The target was a DUF3791 domain-containing protein from Bacteroidales.

Target sequence: MSVQRKPDMQHLPPDIDRILLGGRIGIIANAIAGKLDIDSVRALELFYESETCKHLHDKTTGLYLFGDLYIAEEFLQELQKRQ

Starting nanobody (VHH), numbered sequentially along the chain: QVQLQESGGGLVMTGGSLRLSCAVSGRIFEVKAAAWFRQAPGKEREFVSGMLLIVGVTYSADSVKDRFTISRDKTKNTVYLQMNSLKPEDTAVYYCAASKELSFKYLRNAGSIDYWGQGTQVTVSS

Predicted structure:
């Protein structure tokens, strides 16, 4: 029986990547909810539809390497640019 | 500078309906949220209903949430308050309010409001 090393987060299978990122999205949505003072479910819906969320899932942007509060702020700045 | 102009107030019987309008002009991009407040004689100005304009999320005080609906017409830069099933307790001067902050935390607090309208009287008679 070989020694099981910890998974390399950068090379995790795609399914597990999405599960781990889903947990982060929940944290990001809660931060957004606090900033806007709205329900977390509503904040999650808003974030899910955003360009910030798309960039978070696109590893070539590098956004996933930043902290959850930073990503929440990126979303809030995206909203400020909408008319 | 942002200007707010209310209209639509008046006298209405208990159980009736009324729609208030608030026309927003000037530097309209500064306005991130809008709300209605009201003030009855001898009482503090209180939050009624509000909207985070960019995302369209609304929030209304518990006393009115089943009867009053805030809405907007983006093409006319106008915010509305539809008031149904009116009660004598709803008698007040109604004020349009606008905030530069995109948050209900600030929008619900009269002291945090950046711009106020002049107010329109609503009187509900029995």
């Amino acid at each position: 029986m070989s020694v099981q090393r910890k998974p390399d987060m950068q090379h995790l299978p795609p399914d597990i990547d999405r599960i781990l990122l889903g947990g982060r999205i929940g944290i990001i949505a809660n931060a957004i909810a606090g900033k806007l003072d709205i329900d977390s479910v509503r904040a999650l819906e808003l974030f899910y539809e955003s360009e910030t969320c798309k960039h978070l899932h696109d590893k070539t942007t590098g956004l996933y390497l930043f902290g959850d509060l930073y990503i929440a702020e990126e979303f809030l700045q995206e909203l400020q640019k909408r008319q | 500078q942002v200007q707010l102009q209310e209209s639509g107030g008046g006298l209405v019987m208990t159980g009736g309906s009324l729609r208030l309008s608030c026309a927003v002009s000037g530097r309209i991009f500064e306005v991130k949220a809008a709300a209605w407040f009201r003030q009855a004689p001898g009482k503090e100005r209180e939050f009624v209903s509000g909207m985070l304009l960019i995302v369209g999320v609304t929030y209304s005080a518990d006393s009115v949430k089943d009867r009053f609906t805030i809405s907007r017409d983006k093409t006319k830069n106008t915010v509305y308050l539809q008031m149904n099933s009116l009660k004598p307790e709803d008698t007040a001067v109604y004020y349009c309010a606008a905030s530069k902050e995109l948050s209900f935390k600030y929008l619900r607090n009269a002291g945090s409001i950046d711009y106020w309208g002049q107010g329109t009287q609503v009187t509900v008679s029995s």

All structures and binding outcomes here are computed predictions, not measurements.

## Candidate 1: positions 57 and 103

V57W/S103W scored far below the starting design. The binder's Val57, in CDR2, had rested against target Arg42, while Ser103, in CDR3, had touched target Leu36 and hydrogen-bonded to the backbone of Lys35. With tryptophan at both positions, no reliable binding arrangement emerged. The large rings may not have fitted, though either edit could have been responsible.

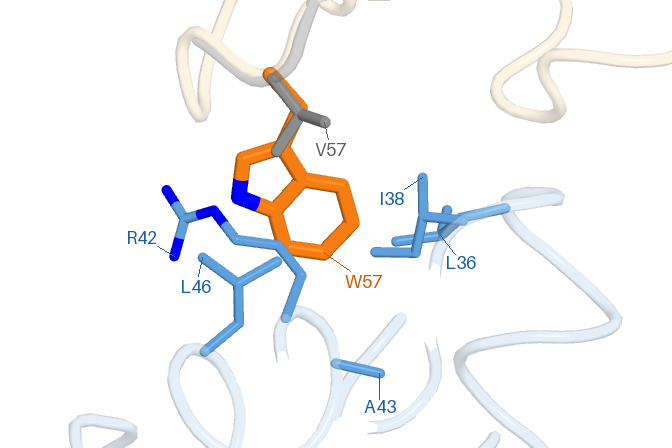
V57W is overlaid on the earlier design's pose near target Leu36, Ile38, Arg42 and Leu46, with the old side chain gray, the new one orange and target residues blue. Throughout, dashed lines are the polar contacts of just the one model drawn; only those that persist from model to model count as bonds in the text.

## Candidate 2: position 57

With V57D, the modelled interface improved. Aspartate kept valine's contact with target Arg42 and added a salt bridge to it, while the binder's Ile54 gained contact with target Leu79. Pairing a short acidic side chain with this helix-borne arginine was the likely benefit. V57D was carried forward in the new running best.

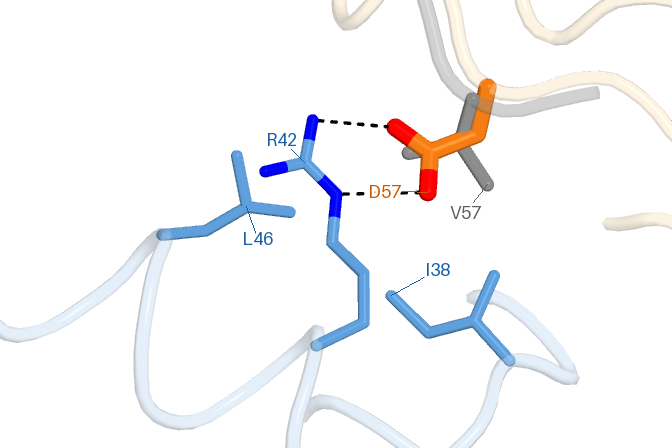
V57D is shown with target Ile38, Arg42 and Leu46.

## Candidate 3: positions 102 and 103

L102S/S103T ranked far worse than the running best, and the complex could not be modelled with confidence. In CDR3, Leu102 had lain against target Leu36 and Leu79, linking separate helices. Serine offered little nonpolar surface for that job, and threonine's extra methyl may have crowded Ser103's bond to the target backbone. The effects could not be separated.

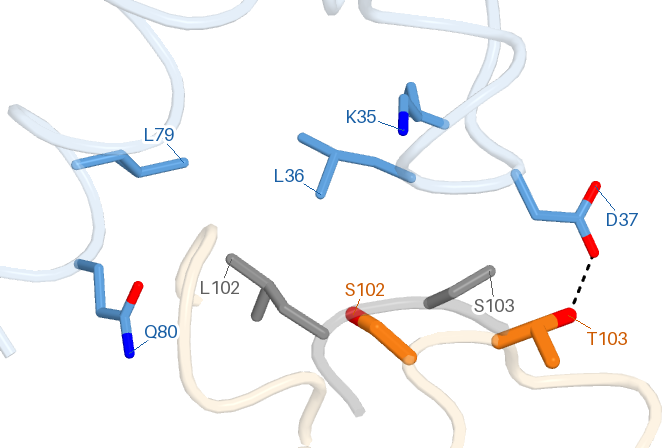
L102S/S103T is shown with target Lys35, Leu36, Asp37 and Leu79.

## Candidate 4: positions 102 and 104

L102T/F104N was predicted to bind far worse, with no dependable docking. Besides Leu102, it replaced CDR3's Phe104, which had covered the target's loop residues Asp37 and Ile38 and formed a backbone-to-backbone hydrogen bond with Leu36. Both replacements were smaller and more polar, suggesting that too much hydrophobic contact had been removed.

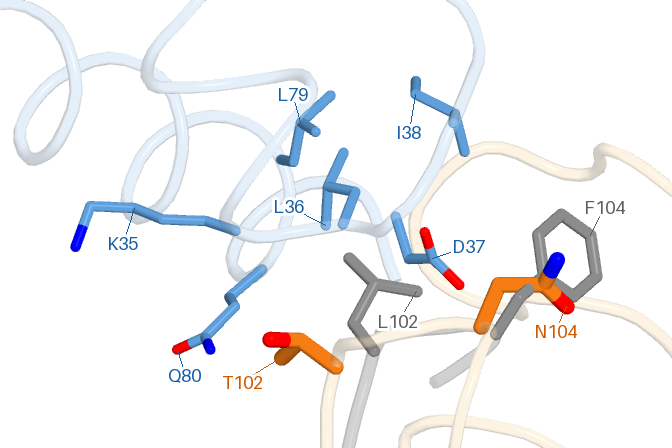
L102T/F104N is shown with target Leu36, Asp37, Ile38 and Leu79.

## Candidate 5: position 104

The modelled interface deteriorated with F104M. Methionine preserved the backbone hydrogen bond to target Leu36 and the contact with Asp37, but no longer met Ile38. Hydrophobicity alone therefore seemed insufficient: phenylalanine's broad ring apparently covered this loop better than a narrow, flexible chain.

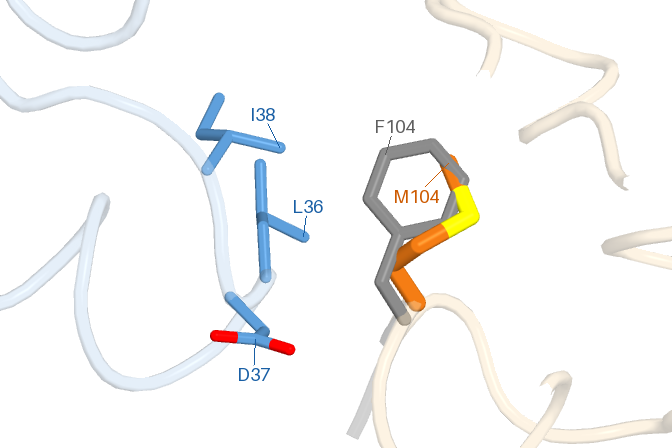
F104M is shown with target Leu36, Asp37 and Ile38.

## Candidate 6: positions 103 and 104

S103N/F104Y scored far below the running best and left the binder's placement uncertain. Asparagine may have been too large where Ser103 had met the backbone of target Lys35. Tyrosine retained a ring but could have brought a hydroxyl into the nonpolar surroundings of target Ile38. Neither explanation was tested separately.

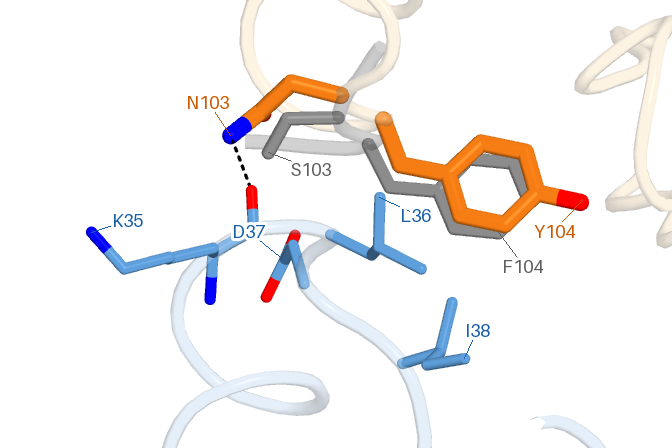
S103N/F104Y is shown with target Lys35, Leu36, Asp37 and Ile38.

## Candidate 7: positions 103 and 108

S103A/R108Y ranked far worse than the running best. Alanine still touched target Leu36 but, lacking a hydroxyl, lost the hydrogen bond to the Lys35 backbone. CDR3's Arg108 had formed a salt bridge with target Asp37, which the uncharged tyrosine only grazed, and the binder's Lys105 also stopped resting against Asp37. These polar interactions probably helped anchor CDR3, although their individual worth remained unknown.

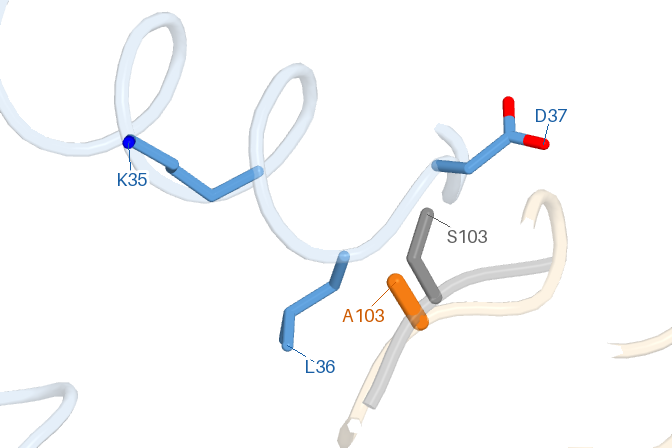
S103A is shown with target Lys35, Leu36 and Asp37.

## Candidate 8: position 55

V55H alone made the predicted binding far worse, and no trustworthy complex was obtained. Val55, in CDR2, had sat against Leu46 and Leu79 on the target's helices. A wider, polar imidazole was probably a poor match for this hydrocarbon surface.

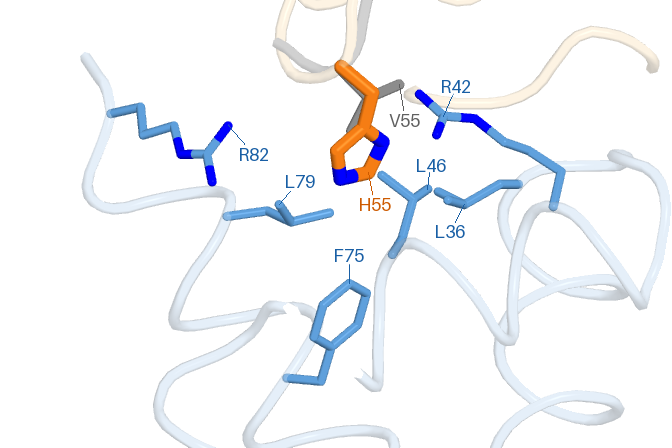
V55H is overlaid on the earlier design's pose near target Leu36, Arg42, Leu46, Phe75 and Leu79.

## Candidate 9: positions 54 and 102

The modelled interface deteriorated sharply with I54L/L102Q. In CDR2, Ile54 had contacted target Leu79 and Arg82, whereas leucine met the terminal Gln83 instead. Gln102 kept its contact with target Leu36 but lost Leu79. Both positions had thus let go of Leu79, a plausible reason for the decline.

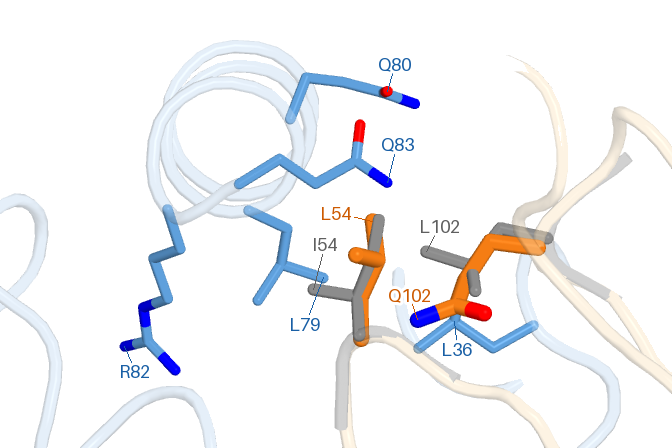
I54L/L102Q is shown with target Leu36, Leu79, Arg82 and Gln83.

## Candidate 10: positions 52 and 54

L52A/I54Y scored far below the running best, without a credible bound structure. CDR2's Leu52 had only brushed target Leu36 and Ile38, though it may have supported the binder's own loops. Tyrosine may also have been too bulky for Ile54's place beside target Leu79 and Arg82.

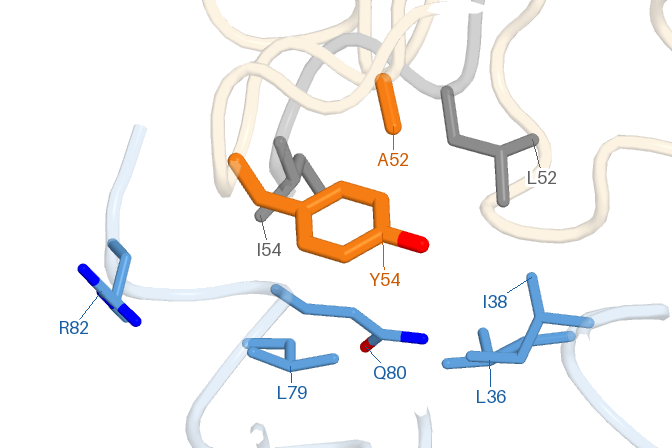
L52A/I54Y is shown with target Leu36, Ile38, Leu79 and Arg82.

## Candidate 11: positions 34 and 54

A34M/I54A was predicted to bind better than the running best. Position 34, in CDR1, had no persistent target contact before or after. Ala54 kept target Leu79 but gave up Arg82, and CDR1's Lys32 gained packing against target Gln80. The smaller side chain may have let the binder settle against this helix, though an internal effect of Met34 was also possible. Both edits joined V57D in the running best.

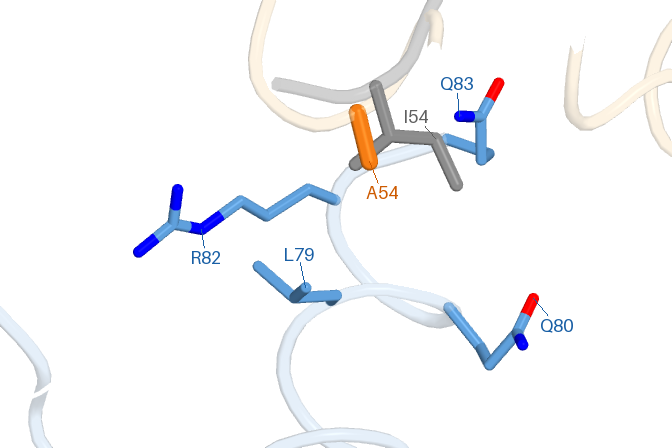
I54A is shown with target Leu79, Gln80, Arg82 and Gln83.

## Candidate 12: positions 32 and 104

K32Y/F104M ranked worse than the updated running best. Lys32 had hydrogen-bonded to target Gln80 and lain along Gln80 and Gln83; tyrosine retained only the packing against Gln80. Met104 kept its backbone bond to target Leu36 but lost both Asp37 and Ile38. F104M had already scored lower alone, so tyrosine's share was unclear.

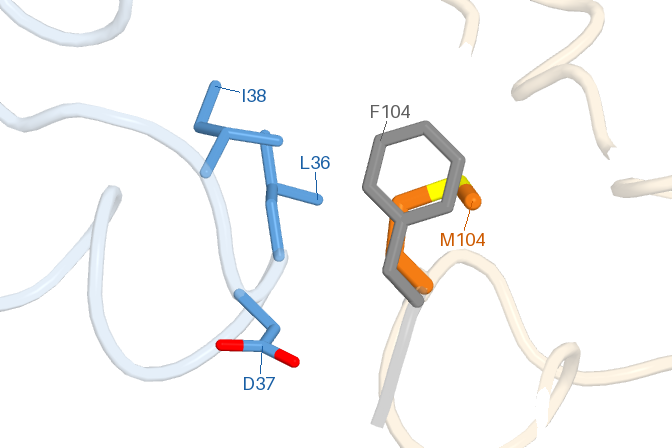
F104M is shown with target Leu36, Asp37 and Ile38.

## Candidate 13: positions 32 and 54

K32S/A54L scored below the running best. Serine, much shorter than lysine, made only glancing contact with target Gln80 and none with Gln83. Leu54 reached both glutamines while keeping Leu79. The added CDR2 contacts apparently did not compensate for those lost from CDR1, or were themselves unfavorable.

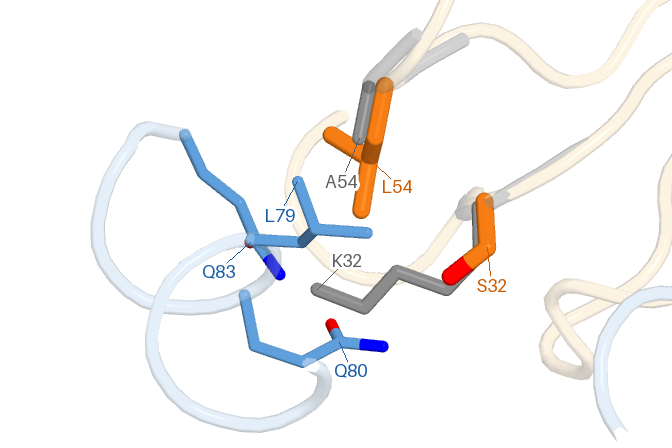
K32S/A54L is shown with target Leu79, Gln80 and Gln83.

## Candidate 14: positions 52 and 54

L52F/A54F ranked far worse, and its docking was unresolved. Aromatic rings replaced Leu52, on the fringe of target Leu36 and Ile38, and Ala54, against target Leu79. Crowding in CDR2 was a reasonable inference, but as in candidate 10, the two positions had changed together.

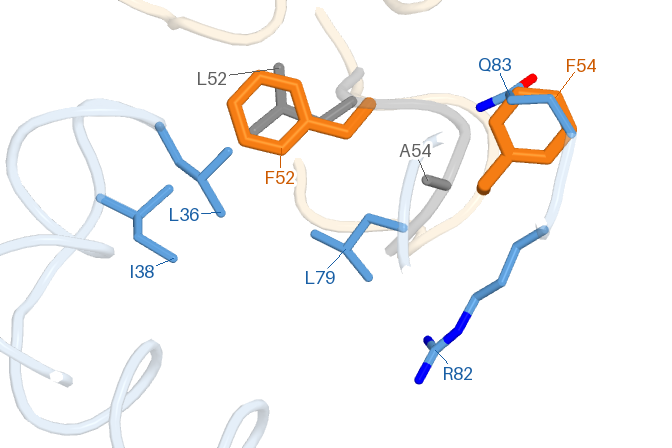
L52F/A54F is overlaid on the earlier design's pose near target Leu36, Ile38, Leu79, Arg82 and Gln83.

## Candidate 15: positions 32 and 55

K32M/V55I improved the modelled interface. Met32 stayed against target Gln80 and Gln83 without lysine's hydrogen bond, suggesting that a long, unbranched side chain could suffice there. Ile55 met the same target residues as valine, Leu46 and Leu79, and its extra carbon may have filled the space more closely. The contacts did not reveal which edit helped, and both entered the running best.

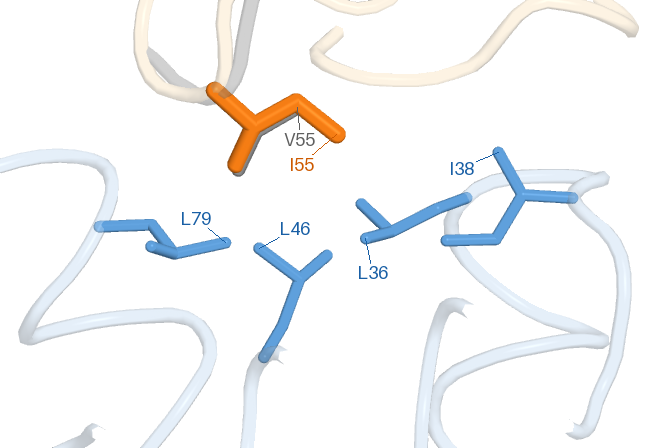
V55I is shown with target Leu36, Ile38, Leu46 and Leu79.

## Candidate 16: position 54

On its own, A54L was predicted to bind worse than the running best. Leucine kept target Leu79 and added Gln80 and Gln83, but the binder's Met32 lost Gln80 and its Leu102 lost Leu79. The larger side chain seemed to gain its contacts by displacing neighbors from the same helix.

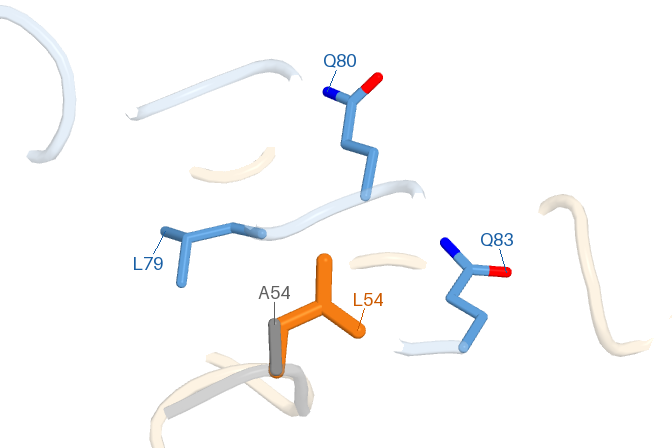
A54L is shown with target Leu79, Gln80 and Gln83.

## Candidate 17: position 57

D57P scored far below the running best. Proline lost the salt bridge to target Arg42 and only skimmed that residue and Ile38. The binder's Ala54 came off target Leu79, and a new hydrogen bond from framework Lys74 to the target's Arg82 backbone did not make up the difference. Beyond removing the charge, proline may have distorted CDR2.

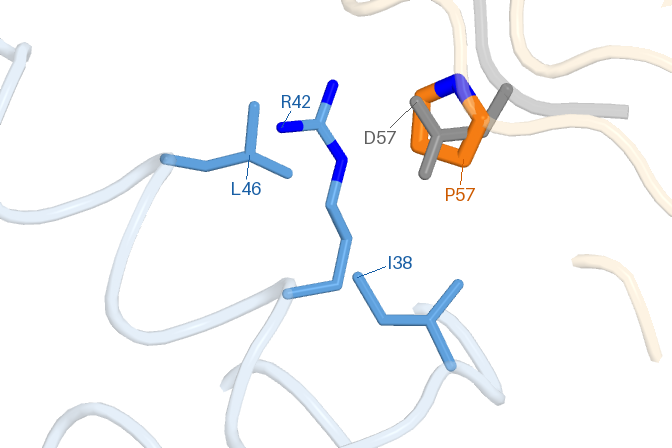
D57P is shown with target Ile38, Arg42 and Leu46.

## The final design and the target's preferences

The overall best was candidate 15, carrying K32M/A34M/I54A/V55I/V57D. It ranked far better than the starting design and had a confidently predicted interface.

Final sequence: QVQLQESGGGLVMTGGSLRLSCAVSGRIFEVMAMAWFRQAPGKEREFVSGMLLAIGDTYSADSVKDRFTISRDKTKNTVYLQMNSLKPEDTAVYYCAASKELSFKYLRNAGSIDYWGQGTQVTVSS

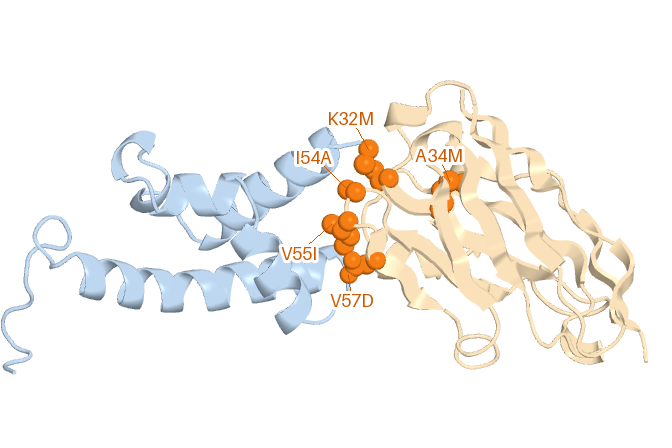
The final complex is shown with the target pale blue, the binder pale orange and side chains that differ from the start as orange spheres.

The predictions favored keeping CDR3 as it began, against the target's Lys35 to Ile38 stretch. Leu102 spanned target Leu36 and Leu79, the small hydroxyl-bearing Ser103 bonded to the Lys35 backbone, and Phe104 covered Asp37 and Ile38. The Lys105 backbone and the Arg108 charge held target Asp37. Every candidate that altered this loop ranked worse, though only F104M was tested alone.

In CDR2, the predictions favored aspartate at 57 opposite target Arg42, a branched aliphatic residue at 55 against Leu46 and Leu79, and a small one at 54 beside Leu79. In CDR1, a long, unbranched side chain at 32 suited target Gln80 and Gln83, while the Val31 backbone hydrogen-bonded to Gln83. The separate contributions of Met32, Met34 and Ile55 remained unresolved.

The clearest edits to avoid, as predicted, were histidine at 55, proline at 57, methionine at 104 and leucine in place of Ala54. Paired edits also argued against polar residues at 102 and aromatic rings at 54.